Notes on a three-helix minibinder against L-threonylcarbamoyladenylate synthase

The most distinctive feature of this site is a leucine exposed on a target helix, a greasy knob with acidic residues close by. It belongs to L-threonylcarbamoyladenylate synthase from Acholeplasmataceae, and the binder is a minibinder of 69 residues.

Target sequence: MNVIIFPTDTVYGMGTSYKNKVGIKRIYEIKGRDFNKPLAILISDLDQIKEDAYIHESAYKLASKFWPGGLTMILKSKEAYALESGEKTIAVRVPNHPTAINLIHQYGPLKTTSVNYSNEAPMNDYESIVKVFGNQVDKVYVNHEKISTVSSTVLDLTQEEPAIIRLGEITLDDIQQVLRK

The leucine is L83, with E79 and E84 near it on the helix. Beside it run the loop residues G86, E87 and K88. Further across lie a basic patch (K31, R33, R166) and a shallow nonpolar surface made by A40, I74, A91, V154 and I165.

Starting binder: QTEEDAIAAVDGEAPNRVYFRELALEAIDRVRRGEESFSREELEAMIEAAEFFGLPDVRDALRELLRAL

Computed backbone of the complex, before any changes:
């Protein structure tokens, strides 16, 4: 099992390699999370998942402008990934945090969730996280960066027209400006 | 609304369980017709997905394919 807890530019994440089924199941067990609720995947670039998802030109344009940063893009899964994961969509973001990026370089894409029990607020304090979850995971990484207040925008790119599902710091106008010709 | 709730909302009321079941049954049919093959690792991943969603008919069919390797 290789479940880790690490800082990001939003909140601390609890994650594992995105194809590590044992680790993924362990994350759901630790959190008491509904197995029907998918996890986001933290990546270093879209090409890491080009065999897993349909990636339209608009996703590359948005990634070029907003990543690393507070934009989560939801893409349609390719059949191979859907069969392996059971997931019809893949939600991805490049985090703006050196610890998270280094871990993605080491382990590849990371299926990641916030550090909390289900229905509780995310924890973002290293000492508190170690106290509650430290014995349940392989490692808790220290945050050496300033505490971030970035609020992510969740953008659905599975349909012909992009749609904001959750508004964060990146606005619809910001997105439309990138996509216009 | 949290980021994770927003991600789940895109799936709607037709959850991944229904989607996966149909997709897996079609893939199993292709294997049985000799039109596709899966590695041991791929079949094991699909079995875990079937167990995750509580789909014993799909799981059992996949286990049959795995035993035939």
């Amino acid at each position: 099992m290789n479940v880790i807890i690490f800082p990001t530019d939003t909140v601390y994440g609890m994650g594992t390699s995105y194809k590590n089924k044992v680790g993924i199941k362990r994350i759901y067990e630790i959190k008491g999370r509904d197995f029907n609720k998918p996890l986001a995947i933290l990546i270093s670039d879209l090409d890491q998942i080009k065999e897993d998802a349909y990636i339209h030109e608009s996703a590359y344009k948005l990634a070029s402008k907003f990543w690393p940063g507070g934009l989560t893009m939801i893409l349609k899964s390719k059949e191979a990934y859907a069969l392996e994961s059971g997931e019809k969509t893949i939600a991805v973001r490049v985090p703006n945090h050196p610890t998270a990026i280094n871990l993605i370089h080491q382990y590849g894409p990371l299926k990641t969730t916030s550090v909390n029990y289900s229905n509780e607020a995310p924890m973002n304090d290293y000492e508190s996280i170690v106290k509650v979850f430290g014995n349940q995971v392989d490692k808790v990484y220290v945050n050496h960066e300033k505490i971030s207040t970035v609020s992510s925008t969740v953008l659905d790119l599975t349909q012909e027209e992009p749609a904001i599902i959750r508004l964060g710091e990146i606005t619809l106008d910001d997105i439309q400006q990138v996509l216009r010709k | 609304q949290t980021e994770e709730d927003a991600i789940a909302a895109v799936d709607g009321e037709a959850p991944n369980r229904v989607y996966f079941r149909e997709l897996a049954l079609e893939a199993i049919d292709r294997v049985r017709r000799g039109e596709e093959s899966f590695s041991r690792e791929e079949l094991e991943a699909m079995i875990e997905a079937a167990e995750f969603f509580g789909l014993p008919d799909v799981r059992d069919a996949l286990r049959e394919l795995l035993r035939a390797l």

In the starting model, the binder's helix 1 covered the basic and nonpolar patches. Its E3 hydrogen-bonded to target T72 and S152, E4 paired with K31 and R33, and A6, I7 and V10 lay on the nonpolar surface. Helix 2 brought F20, L23 and A27 to L83, while R30 paired with E79. Helix 3 added M46 at L83, F52 at Y28 and F35, and F53 at G86. Every structure here, and every gain, loss or null result, is a computed estimate, not a measurement. Whether any of these designs really binds is unknown.

The first mutant, E3K/E4Q/V10L/F52L, changed three helix 1 positions and one on helix 3. It was predicted to bind worse than the starting design, which remained the parent. K3 made no lasting contact, and Q4 had only a faint touch on R166 in place of E4's salt bridges. L10 kept I74 but lost D156 and I165; L52 exchanged Y28 for K25 and kept F35. Losing two acids beside a basic patch probably hurt, though the four edits cannot be separated.

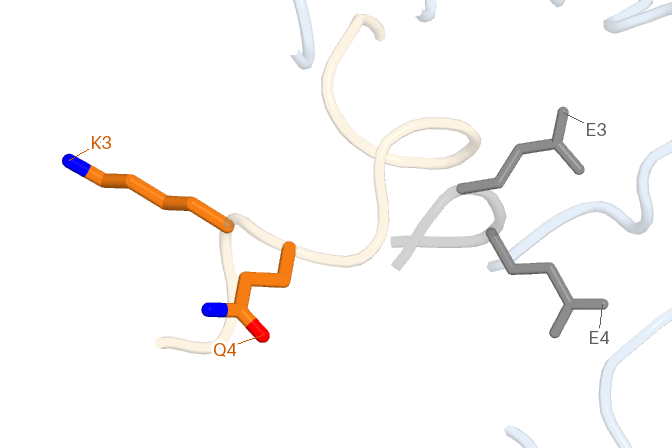
Close-up of E3K and E4Q, with the old binder laid onto the new pose, old side chains gray and new ones orange; no target residue is close enough to be drawn. Only one of the repeated predictions is pictured each time, with dashes for its possible hydrogen bonds; the text counts only contacts that most of the models share.

The next mutant carried M46Y, a single edit on helix 3. Predicted binding was stronger, and M46Y became part of the parent. M46 had rested on target L83; Y46 covered L83 and also reached E84. The broader aromatic side chain likely gave more contact at the edge of the leucine. Elsewhere E4 gave up its salt bridge with R33 and leaned on K37 instead.

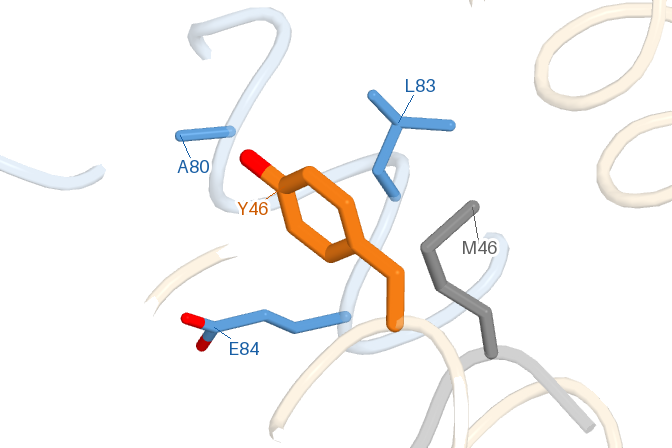
Close-up of M46Y with target residues A80, L83 and E84.

E4L/I7M/P15A/E36S was then built on that parent. The combination was predicted to be very harmful, and the parent stayed. Before the edits, E4 hydrogen-bonded to T113 and to the backbone of S114, I7 sat among P38, A40 and A91, and P15 touched Y28. E36 lay near E79, a like charge. The mutant had no dependable modelled placement, so its new contacts cannot be read. L4 cannot replace the hydrogen bonds of an acid, a likely part of the loss, but no edit was isolated.

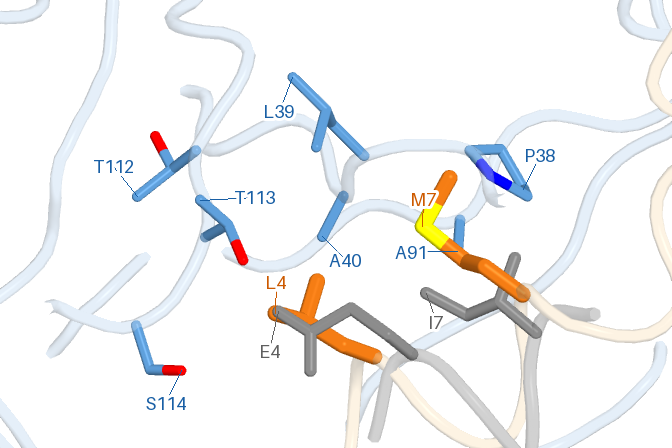
Close-up of E4L and I7M with target residues P38, L39, A40, A91, T112, T113 and S114.

A6V/E13F/A14Y/E48I spread its edits over helix 1, the following loop and helix 3. Predicted binding was far weaker, and the parent was kept. A6 had lain on V154, I165 and R166, and E13 on N36. A14 had used its backbone to hydrogen-bond with Y28 and N36 while its side chain met P38 and E87. E48 had rested against K21. The model gave no reliable pose for the mutant. Bulk added at the small A6 and A14 may have crowded the interface, but the edits came together.

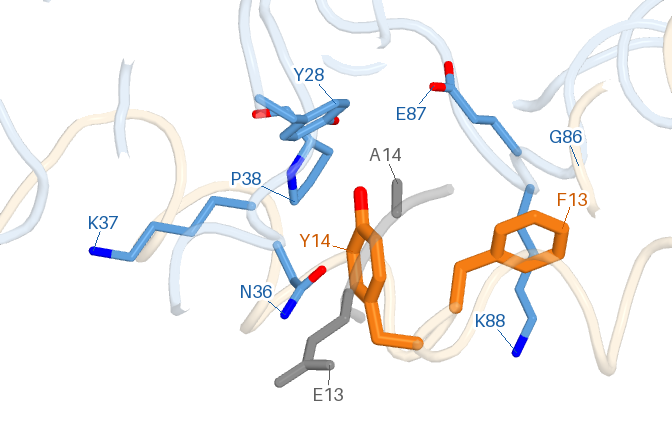
Close-up of E13F and A14Y, laid onto the earlier design's pose, with target residues Y28, N36, K37, P38, G86, E87 and K88.

E3D shortened one acid near the start of helix 1. It was predicted to bind worse, so the parent did not change. E3 had hydrogen-bonded to T72 and S152 and touched V154; D3 dropped all of these for a salt bridge with R166. A6 also lost its contacts with I165 and R166. The negative charge survived, so the shorter reach of aspartate is the likely problem.

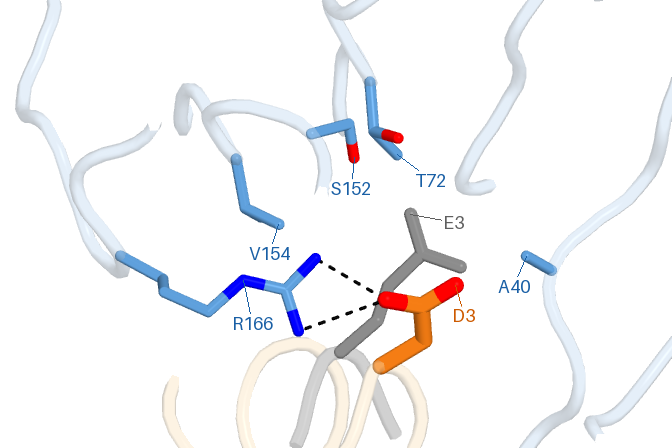
Close-up of E3D with target residues A40, T72, S152, V154 and R166.

E13Y altered the loop after helix 1. The edit was predicted to be harmless, with binding about level, and it was not carried forward. E13 had touched N36; Y13 touched N36 and K37. Small losses nearby, including A6's contact with R166, may have offset the added surface.

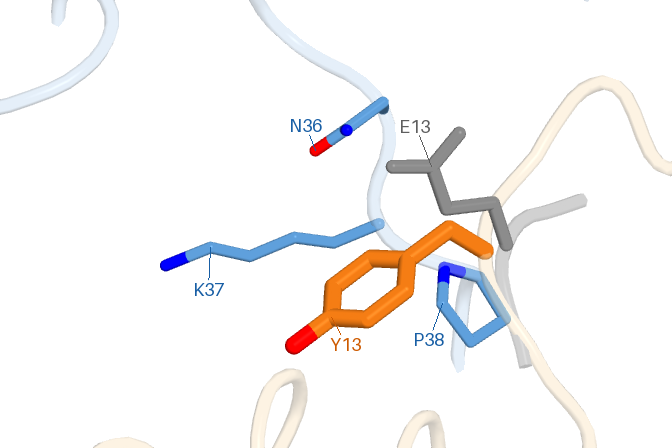
Close-up of E13Y with target residues N36, K37 and P38.

E3Y returned to helix 1. Predicted binding was much weaker, and the parent stood. The parent's E3 held T72 and S152 by hydrogen bonds and lay against T72 and V154, whereas the tyrosine mutant had no pose firm enough to interpret. A bulky, uncharged ring is probably a poor substitute for a glutamate here.

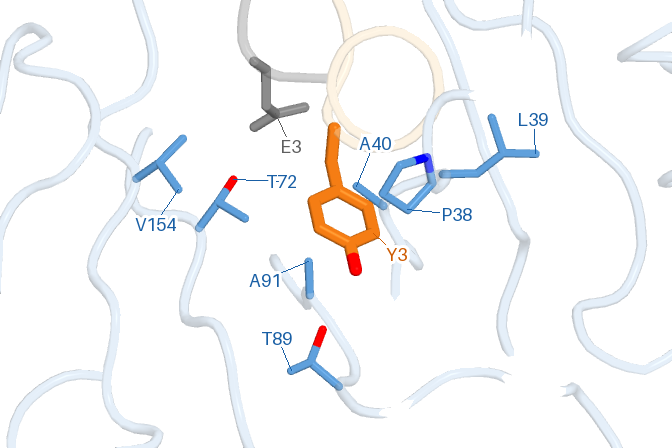
Close-up of E3Y, laid onto the earlier design's pose, with target residues P38, L39, A40, T72, T89, A91 and V154.

E13D/P15I/F20D/E36D combined three loop edits with one on helix 2. The mutant was predicted to bind far worse, leaving the parent in place. E13 had met N36, P15 had met Y28, and F20 had covered L83 and G86; E36 was already near the like-charged E79. No new contacts could be trusted. A charged aspartate in place of F20 at a greasy leucine is a plausible cause, but the group does not prove it.

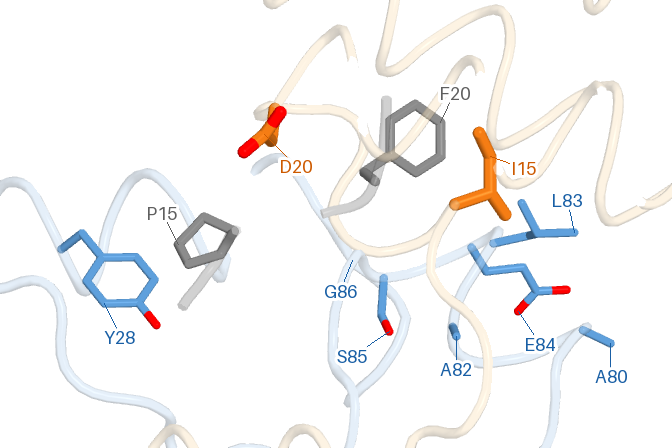
Close-up of P15I and F20D, laid onto the earlier design's pose, with target residues Y28, A80, A82, L83, E84, S85 and G86.

F53Y changed a helix 3 aromatic. It was predicted to bind better, and the parent now carried both M46Y and F53Y. F53 had lain on S85 and G86. Y53 kept both contacts and added a hydrogen bond from its side chain to the backbone of S85. That bond, made possible by the added hydroxyl, likely explains the gain. E4 also regained its salt bridge with R33 in this model.

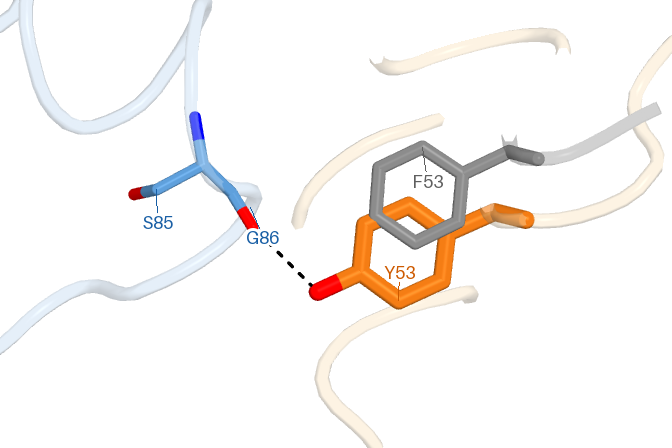
Close-up of F53Y with target residues S85 and G86.

E48D trimmed an acid elsewhere on helix 3. Predicted binding was essentially unchanged, and the parent kept E48. Both side chains rested against K21. With charge and contact preserved, the lost length probably mattered little.

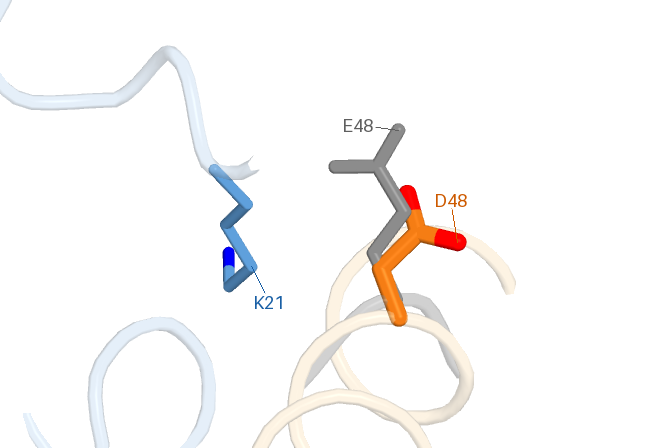
Close-up of E48D with target residue K21.

F38I replaced an aromatic in the loop between helices 2 and 3. The edit was predicted to be severely harmful, and the parent was retained. F38 had only grazed L83, and the isoleucine mutant gave no trustworthy pose. So slight a contact does not explain so large a drop.

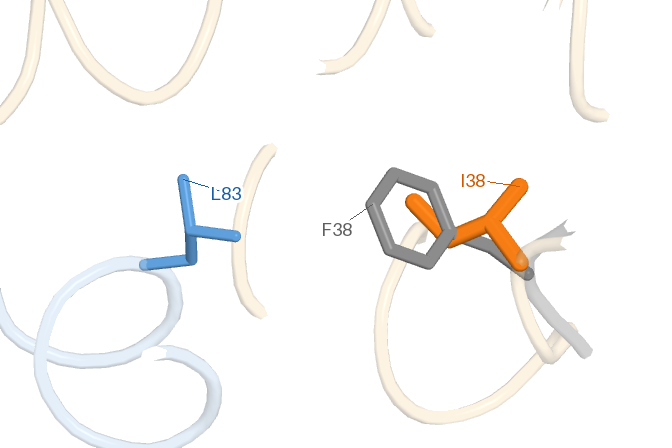
Close-up of F38I, laid onto the earlier design's pose, with target residue L83.

T2H/P15D/F20L/E36L put edits at the binder's start, in two loops and on helix 2. Together they were predicted to be harmless but no improvement, so none was adopted. H2 brushed R166 as T2 had, and D15 stayed at the margin of N36 as P15 had. L20 kept F20's contacts with L83 and G86, while L36 made no lasting contact. Leucine is still nonpolar, which probably let it stand in at position 20.

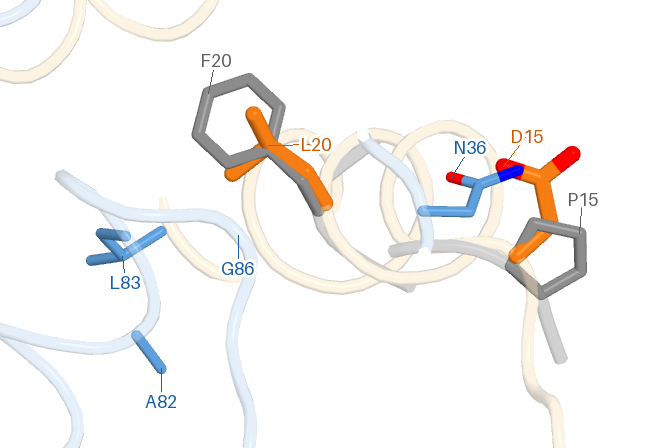
Close-up of P15D and F20L with target residues N36, A82, L83 and G86.

I7A cut back a nonpolar side chain in the middle of helix 1. Predicted binding was far weaker, and the parent stayed. I7 had touched P38, A40, I74 and A91; A7 reached only P38. E3 lost V154 and A6 lost I165, although E3 gained a salt bridge with R93. The small alanine probably left too much of the nonpolar surface uncovered.

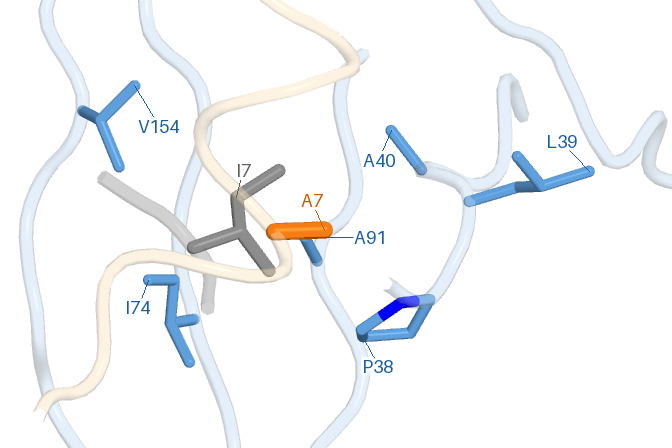
Close-up of I7A with target residues P38, L39, A40, I74, A91 and V154.

D5E/A6L/Y46R/F52Q paired two edits on helix 1 with two on helix 3. The mutant was predicted to bind much worse and was set aside. E5 gained contact with K37, and L6 kept V154, I165 and R166. R46 left L83 and E84 for D34 and R33, a like charge, while Q52 lost F52's contacts with K21, I24 and K25. The whole binder shifted in the model. Losing two aromatics from helix 3 may have helped to dislodge it, but the edits cannot be told apart.

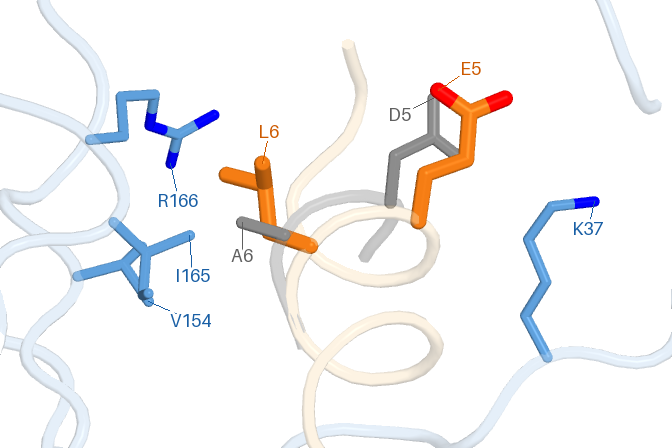
Close-up of D5E and A6L with target residues K37, V154, I165 and R166.

P15E changed the loop before helix 2. It was predicted to be neutral, and the parent kept P15. The proline had barely met N36; E15 lay against it and formed a hydrogen bond. That extra polar contact seems to have been worth little in the prediction.

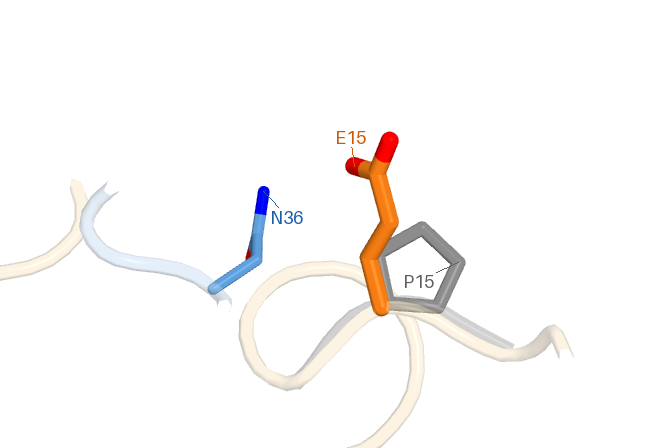
Close-up of P15E with target residue N36.

E3V put a nonpolar side chain near the start of helix 1. Predicted binding was far weaker, so E3 remained in the parent. E3 had hydrogen-bonded to T72 and S152 and touched V154; the valine mutant had no pose that could be relied on. Valine cannot make those side-chain hydrogen bonds, which likely accounts for much of the drop.

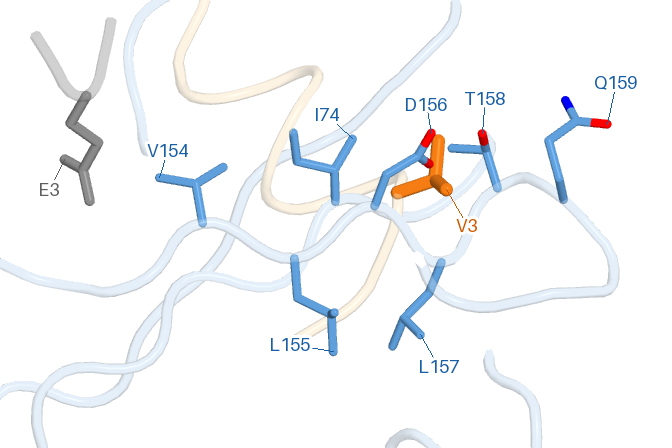
Close-up of E3V, laid onto the earlier design's pose, with target residues I74, V154, L155, D156, L157, T158 and Q159.

A6G removed a single methyl group from helix 1. It was predicted to bind far worse, and the parent was unchanged. A6 had touched V154, I165 and R166, but the glycine mutant had no dependable placement. Glycine has no side chain to fill that spot and tends to loosen helices, a likely reason for the loss.

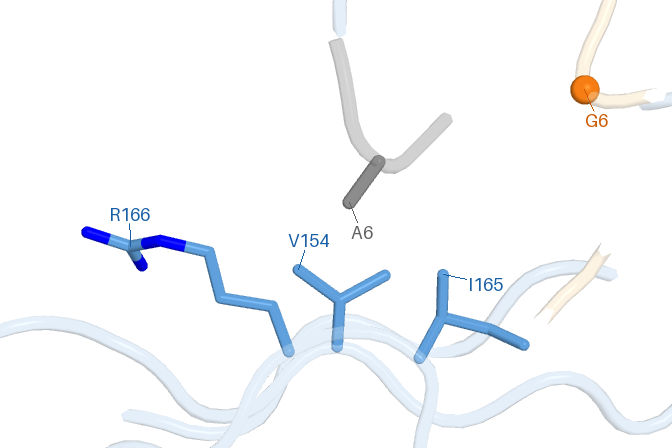
Close-up of A6G, laid onto the earlier design's pose, with target residues V154, I165 and R166.

D11N/Y46M/E48D/A49V made one edit on helix 1 and three on helix 3. The mutant was predicted to bind better, and all four edits entered the parent. N11 kept its backbone hydrogen bond to K88 but lost D11's bond to T89. M46 still covered L83 but no longer E84, and D48 stayed by K21. V49 exchanged A49's contact with E84 for S85 and G86. The larger nonpolar V49 may have helped, but no single edit can be credited.

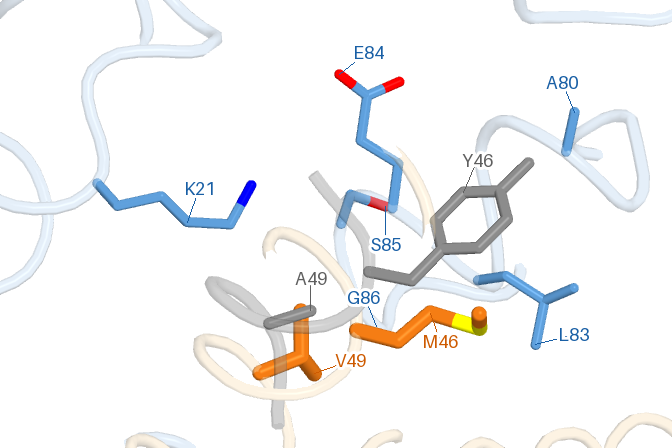
Close-up of Y46M and A49V with target residues K21, A80, L83, E84, S85 and G86.

That last mutant was the best design overall, with predicted binding far stronger than the starting binder's. It differs from the start by D11N, E48D, A49V and F53Y, with position 46 back to methionine.

Final binder: QTEEDAIAAVNGEAPNRVYFRELALEAIDRVRRGEESFSREELEAMIDVAEFYGLPDVRDALRELLRAL

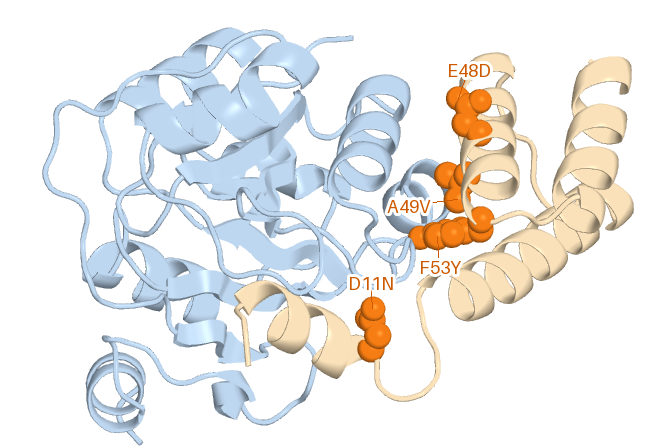
The whole final complex, with the target pale blue, the binder pale orange, and the side chains that differ from the start shown as orange spheres.

What the predictions favor for this target is a binder that meets each patch with matching chemistry. Glutamate at position 3 is the clearest requirement: aspartate was worse alone, tyrosine and valine far worse, and lysine was in a losing group. It hydrogen-bonds to T72 and S152. Glutamate at position 4 suits R33, T113 and S114, though it was replaced only in losing groups. Position 6 wants a small side chain that is not glycine; valine and leucine there were tried only in groups that failed. Position 7 needs a nonpolar side chain larger than alanine to cover A40, I74 and A91.

Around L83, position 20 should stay nonpolar: leucine was tolerated within a neutral group, and aspartate appeared in a failing one. Phenylalanine at 38 is best kept, even though its contacts do not show why. Position 46 is less settled. Tyrosine beat methionine alone, yet methionine returned in a winning group; arginine came with a large loss. Tyrosine at 53 is favored for its hydrogen bond to the backbone at S85 or G86, and valine at 49 is promising but unproven alone.

The edges are forgiving. Position 48 accepts either acid near K21, position 13 accepted tyrosine, and position 15 accepted glutamate. The things to avoid are losing the acid at 3, shrinking I7 or A6, and, more tentatively, placing charge against L83.